The binder covers a surface of the DUF1795 domain-containing protein from Mixta where several β-strands meet a helix, exposing both nonpolar and polar side chains. All structures and effects described here are computed, with each complex predicted and then assessed at its interface.

Target sequence: MNGYRFNEGYLSLPSDVEDSTMNIFRLKALQATLVISREQLAADLKPDDYFQQQMQLLRKSMKNFLPGEKRPVTLTQSPAIPCYEFSCQFQQQGKSIHQQLLMAVNDRQVLVFAFTRHSPFDAESIACWQSIKESICLTQTSPGEAV

Starting sequence of the 72-residue minibinder: KFIFDFNFKFDDDDEDEKLAKYVESQIKKFLSKFFDDDASEEEEEKKIKEMRFALRIVASSAVNLYYLKFSQ

Predicted complex (target, then binder):
């Protein structure tokens, strides 16, 4: 049993539970969404090989998929956390999708911030994304102990 | 069961359920491109674990599309 903290409080979960929760924010004035998602690292793939495999899957399945390059970035509030940013665009359901992503590797978990619009990012939405990134502060302490 | 960020919540739990179902349907549609009809549950589970980042892109896109299509 491990303690788990969420926005409204906490509860206990079995120790073999994987956290796949999402935080979803709608930024109506910017016609944008922010999604925070979580996943455990695969133990045995090199990060660059894994990323290229993901890009290949997306190229095969998404219309007009245009990836940018993955770049390392330093989080101002959490500079010791390995972090990368990546952007892409594609079409889904006949609509344009534009995404800015930030991936933080915190212990054995990948935390993914996806900022999404259905039109190109303008100066206001870029400034908002930069402000969000500058505000990210991650804890380095594990929330529970496994036996 | 199904977990979204409660700070986002309107006073309409039906909207959260509709969003979750829409995102799930888009993930299933994406995954259907990669499975044979005769794949075992173990083969499917292993493949899903190999697509985790791509699934985050699909899920994030689906959230945005939901609000574009069905909500003001």
């Amino acid at each position: 049993m491990n303690g788990y903290r969420f926005n409204e409080g906490y509860l206990s979960l079995p120790s073999d539970v994987e956290d796949s929760t999402m935080n979803i924010f709608r930024l109506k004035a910017l016609q944008a969404t922010l999604v925070i998602s979580r996943e455990q690292l695969a133990a045995d793939l090199k990060p660059d090989d894994y990323f290229q495999q993901q890009m290949q899957l997306l190229r095969k399945s998404m219309k007009n998929f245009l990836p940018g390059e993955k770049r390392p970035v330093t989080l101002t509030q959490s500079p010791a956390i390995p972090c990368y940013e990546f952007s892409c665009q594609f079409q889904q359901q006949g609509k344009s999708i534009h995404q800015q992503l930030l991936m933080a590797v915190n212990d054995r978990q990948v935390l993914v911030f996806a900022f999404t619009r259905h039109s190109p990012f303008d100066a206001e939405s870029i400034a908002c994304w930069q402000s969000i990134k500058e505000s990210i502060c991650l804890t380095q302490t594990s929330p529970g102990e496994a036996v | 069961k199904f977990i979204f960020d409660f700070n986002f919540k309107f006073d309409d739990d039906d909207e959260d359920e509709k969003l979750a179902k829409y995102v799930e349907s888009q993930i299933k549609k994406f995954l259907s491109k990669f499975f044979d009809d005769d794949a075992s549950e173990e083969e499917e589970e292993k493949k899903i674990k190999e697509m985790r980042f791509a699934l985050r892109i699909v899920a994030s896109s689906a959230v945005n599309l939901y609000y574009l299509k069905f909500s003001q």

The binder's second helix lies across the target's strands, while its first helix touches the target helix around L57 and S61. Every change is made in the binder, and each candidate is compared with the running best, initially the starting design.

The first candidate, F53Y with R56T, ranks far worse. In the starting design, binder F53 sits among target Y50, F51, M55, F86, M103 and V112, and binder R56 lies against target E39. A hydroxyl may suit that nonpolar pocket poorly, but the candidate has no reliable predicted pose, so the cause is uncertain.

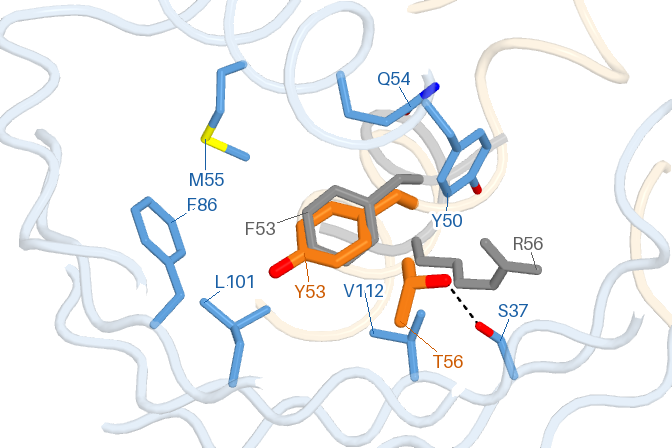
F53Y and R56T near target Y50, M55, F86 and V112, with old side chains gray, new ones orange and target residues blue. In every panel, a dashed line is a polar contact in that particular model; some don't hold up in repeat predictions, and the text doesn't count them.

With M51S and S60A, both in the second helix, predicted binding is stronger. Serine 51 largely gives up methionine's contact with target L57, while binder F30 gains contacts with target L57 and L58, perhaps because it has more room. Alanine 60 still meets target V35, a nonpolar partner with no use for a hydroxyl. This candidate becomes the running best.

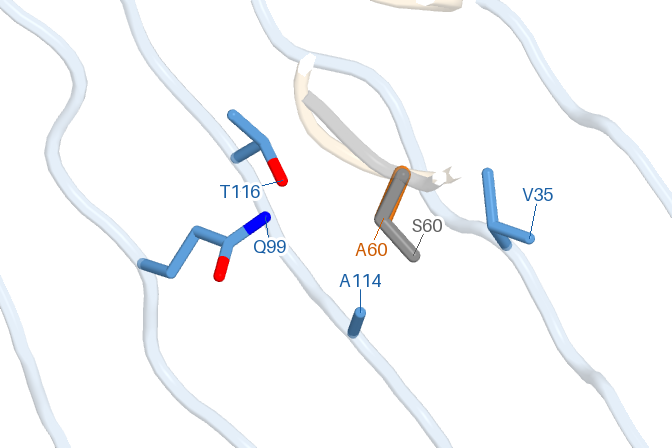
S60A beside target V35, A114 and T116.

Combining F30M and E50A is predicted to be severely damaging. Binder F30, in the first helix, spans target L57, L58, S61 and M62, whereas methionine reaches only S61. Position 50 keeps its backbone hydrogen bond to target Q54, so the missing aromatic ring is the likelier cause.

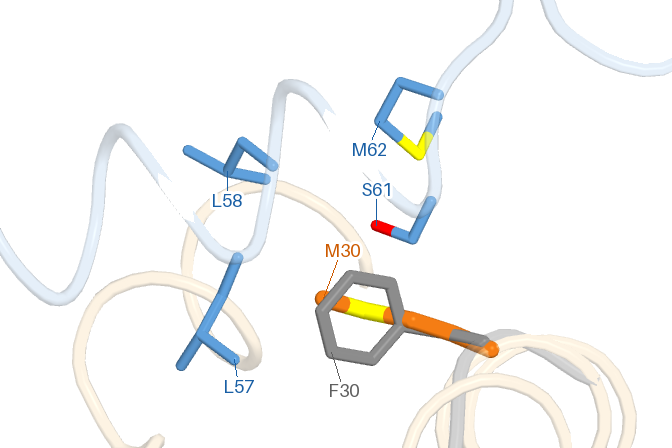
F30M with target L57, L58, S61 and M62.

Q26F with S71N is predicted to be tolerated, without gain. Phenylalanine 26 trades a hydrogen bond to target Q92 for packing against Q92 and Q93, and the backbone of asparagine 71 bonds to target R26. The running best stands.

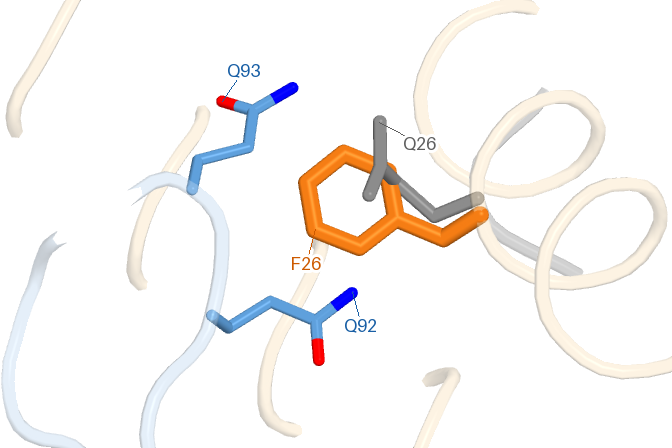
Q26F next to target Q92 and Q93.

K33T and K69S together leave predicted binding about the same. Threonine 33 keeps lysine's contact with target S61 and adds a hydrogen bond, while serine 69 loses the bond to target Q93. Neither lysine appears essential, and both are retained.

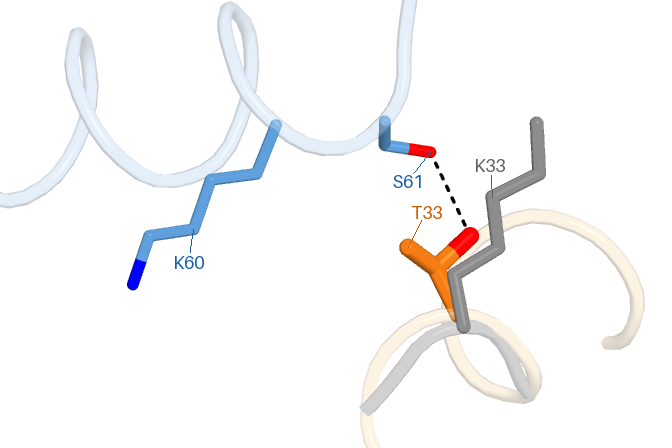
K33T near target K60 and S61.

The pair A62E and L65E is predicted to diminish binding sharply. Binder L65 rests against target Q92, Q93, K95 and I97; glutamate instead forms a salt bridge with K95 and a hydrogen bond to H118. Glutamate 62 bonds to target Q92, which binder Q26 releases. The new polar contacts probably cannot repay the lost packing and the cost of stripping water from two charges.

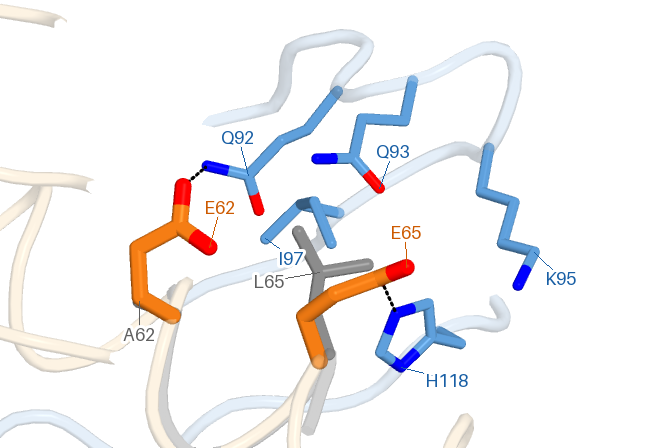
L65E and A62E among target Q92, K95, I97 and H118.

A candidate carrying I3R and F53Y ranks worse. Position 3, in the N-terminal loop, has little target contact either way. Tyrosine 53 occupies the same pocket as phenylalanine, but its hydroxyl finds no evident partner. Both candidates containing it fall behind, suggesting a pocket that prefers a purely nonpolar ring.

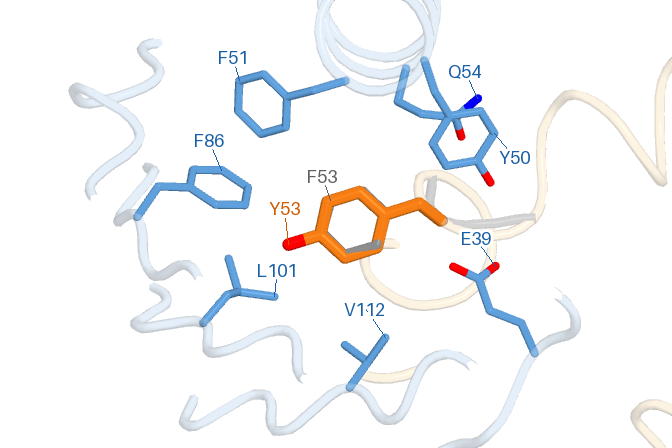
F53Y among target Y50, F51, F86 and V112.

Introducing A62N and L68H is predicted to be harmful. Histidine 68 preserves leucine's contacts with target K95 and H118 and adds a hydrogen bond to the latter. Asparagine 62 bonds to target Q92, and binder Q26 again loses its hold on Q92 and Q93, so the larger residue may be disturbing its neighbors.

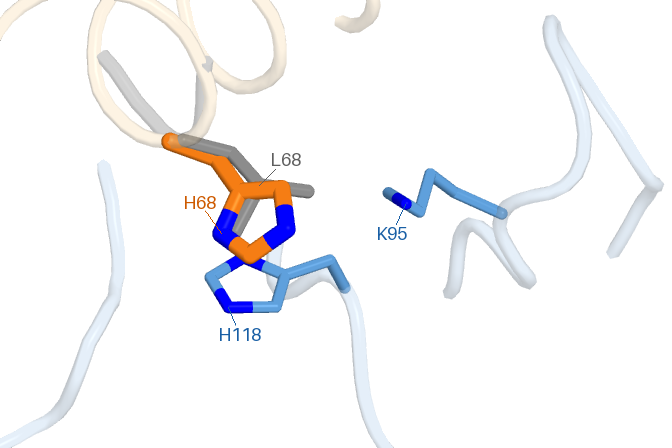
L68H beside target K95 and H118.

Q26N with N64H is predicted to boost binding. Asparagine 26 hydrogen-bonds to both target Q92 and Q93. In the second helix, histidine 64 keeps asparagine's bonds to target T33 and the T116 backbone, adds bonds to H118, and extends its packing to A32 and H118. A ring that both packs and hydrogen-bonds plausibly suits this polar site, although neither change is tested alone. Both enter the running best.

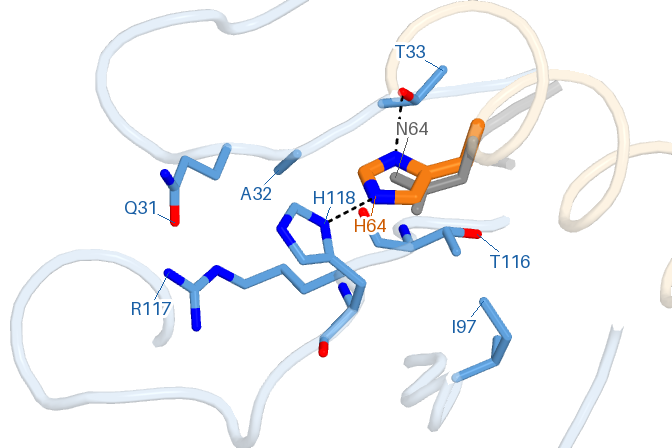
N64H among target A32, T33, T116, R117 and H118.

Predicted binding is weaker with F2L and F30A. Position 2 makes no lasting contact in either form, while alanine 30 only grazes target S61 and leaves L57, L58 and M62. As with methionine, the loss of the ring's broad coverage is the probable reason.

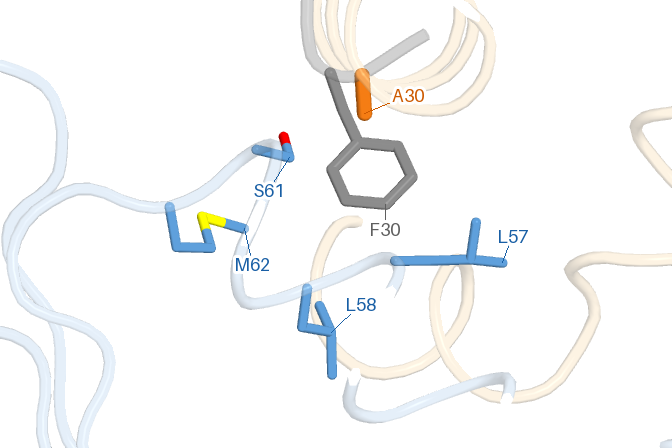
F30A facing target L57, L58, S61 and M62.

The candidate with D5E and S51M ranks worse. Loop residue 5, previously without stable contact, now pairs its backbone with target S20 and M22 and touches T21. The restored methionine 51 regains target L57 as binder F30 loses it, suggesting that the two compete.

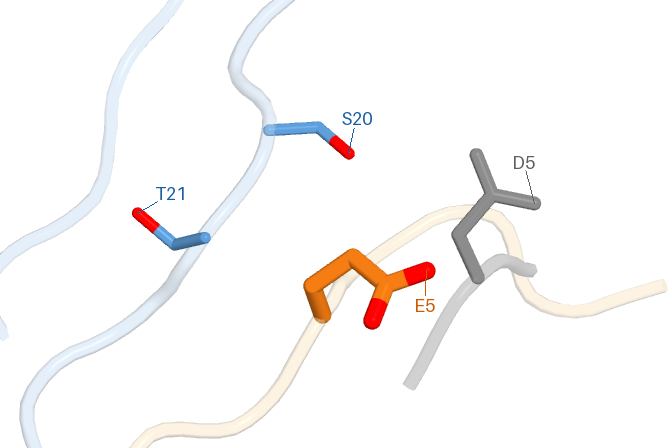
D5E near target S20 and T21, with the old binder superimposed on the new pose.

Pairing D5E with S61G is predicted to be harmless, though no improvement, and is not kept. Glutamate 5 makes the same loop contacts, while glycine gives up binder S61's packing on target F90 and hydrogen bond to Q92. Because D5E appears here without a net penalty, S51M is the likelier liability in the preceding candidate.

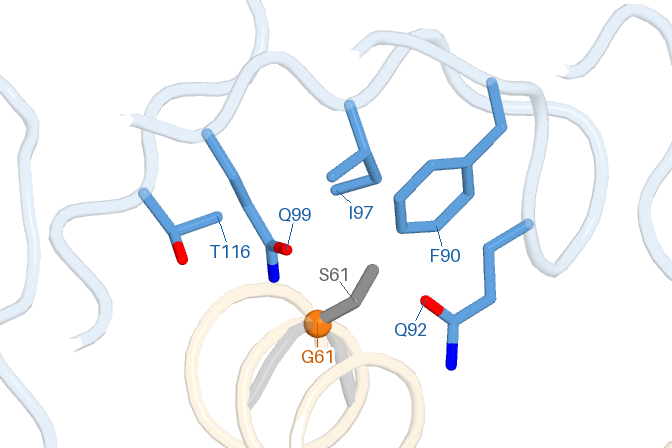
S61G near target F90, Q92, I97 and Q99.

S51M together with R56N is predicted to diminish binding. Methionine again takes target L57 from binder F30. Asparagine 56 bonds to target S37 but abandons arginine's contacts with E39 and the R38 backbone, so both changes may contribute.

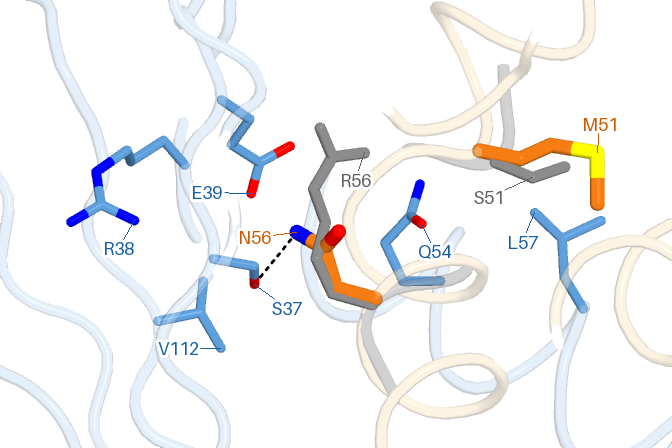
R56N and S51M with target S37, R38, E39 and L57.

For F6Q with N26D, predicted binding is much weaker. Glutamine 6 loses the loop's nonpolar contact with target M22. Aspartate 26 keeps both hydrogen bonds to target Q92 and Q93, but places a charge beside neutral partners. Either could be costly, and the contacts do not fully explain the size of the drop.

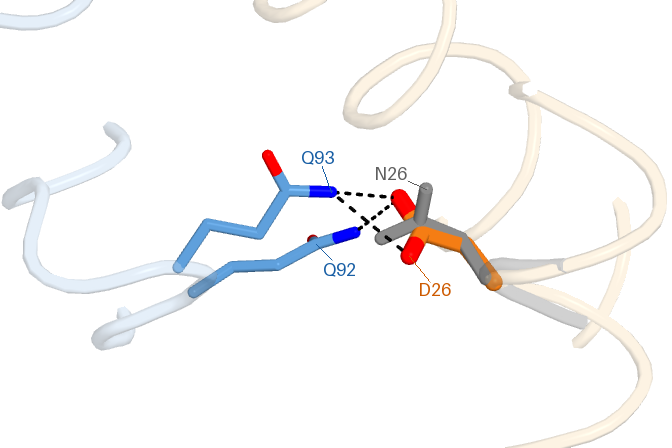
N26D beside target Q92 and Q93.

R52L and S61Y are jointly predicted to be very harmful. Leucine 52 still touches target E39 but cannot form arginine's salt bridge. Tyrosine 61 keeps serine's contacts and reaches target M62, while binder N26 loses its bond to target Q92. Since glycine is tolerated at 61, the bulky ring may crowd the site.

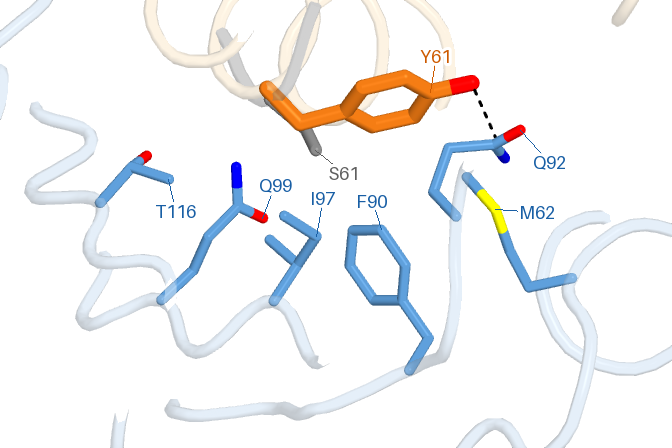
S61Y among target M62, F90, Q92 and I97.

The combination of R56I and I57L ranks worse. Isoleucine 56 packs against target S37, E39 and V112 but loses the hydrogen bond to the R38 backbone. Leucine 57 keeps target L101 yet no longer reaches L58 or F90, suggesting that shape matters here as well as hydrophobicity.

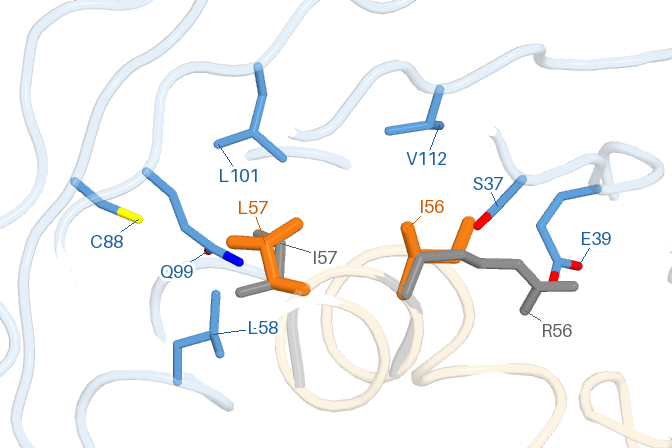
I57L and R56I near target S37, E39, L58 and L101.

N26L with I57H is predicted to be strongly damaging. Leucine 26 touches target Q93 but forms neither of asparagine's hydrogen bonds. Histidine 57 adds a bond to target Q99, loses F90, and lies among L58, F86 and L101. Phenylalanine is tolerated at 26 in an earlier background, so the polar ring buried at 57 is the more plausible cause.

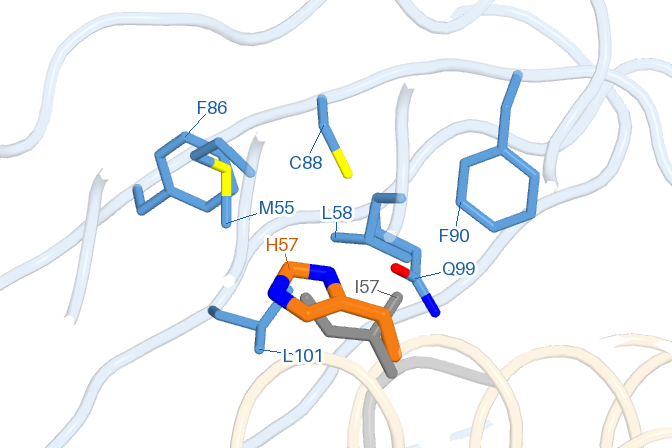
I57H among target L58, F86, F90, Q99 and L101.

A candidate with A59L and A62E ranks far worse. Leucine 59 firms up a faint contact with target M22. Glutamate 62 bonds to target Q92 and Q93, while binder N26 loses both and binder F30 leaves target L57. Every larger, polar residue tried at 62 accompanies a decline, possibly by displacing the first helix.

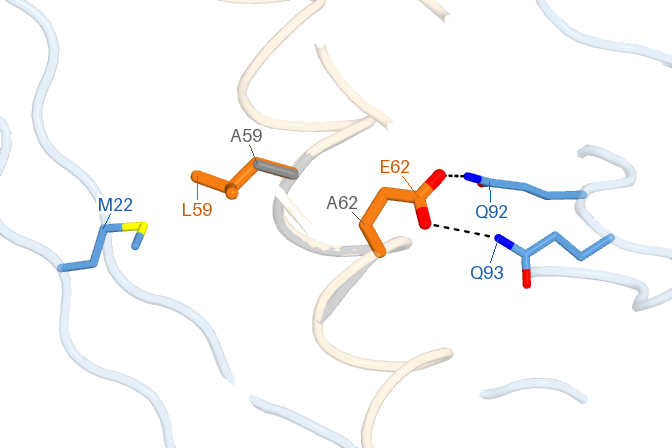
A62E and A59L with target M22, Q92 and Q93.

The best design overall carries Q26N, M51S, S60A and N64H. It ranks better than the start and has a confidently predicted interface.

Final sequence: KFIFDFNFKFDDDDEDEKLAKYVESNIKKFLSKFFDDDASEEEEEKKIKESRFALRIVAASAVHLYYLKFSQ

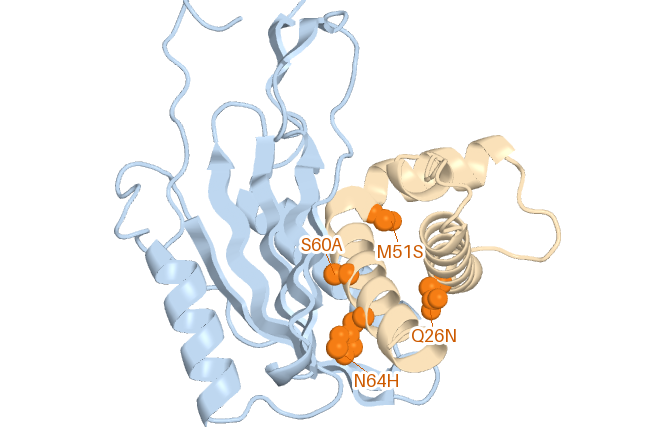
The final complex, with the target pale blue, the binder pale orange and side chains that differ from the start as orange spheres.

Because the changes come in pairs, preferences at single positions are inferences. The predictions favor a nonpolar core on the binder: F53 in the pocket around target F51, F86 and M103, I57 against target L58, F90 and L101, F30 across the target helix, and L65 beside target I97. Around it, they favor histidine at 64 for target T33, T116 and H118, a neutral residue such as asparagine at 26 for target Q92 and Q93, and arginines at 52 and 56 near target E39. Small side chains suit binder positions 51, 60, 61 and 62. The predictions disfavor polar groups in the core, acidic side chains near target Q92, and extra bulk or hydrogen bonds that come at the expense of existing packing.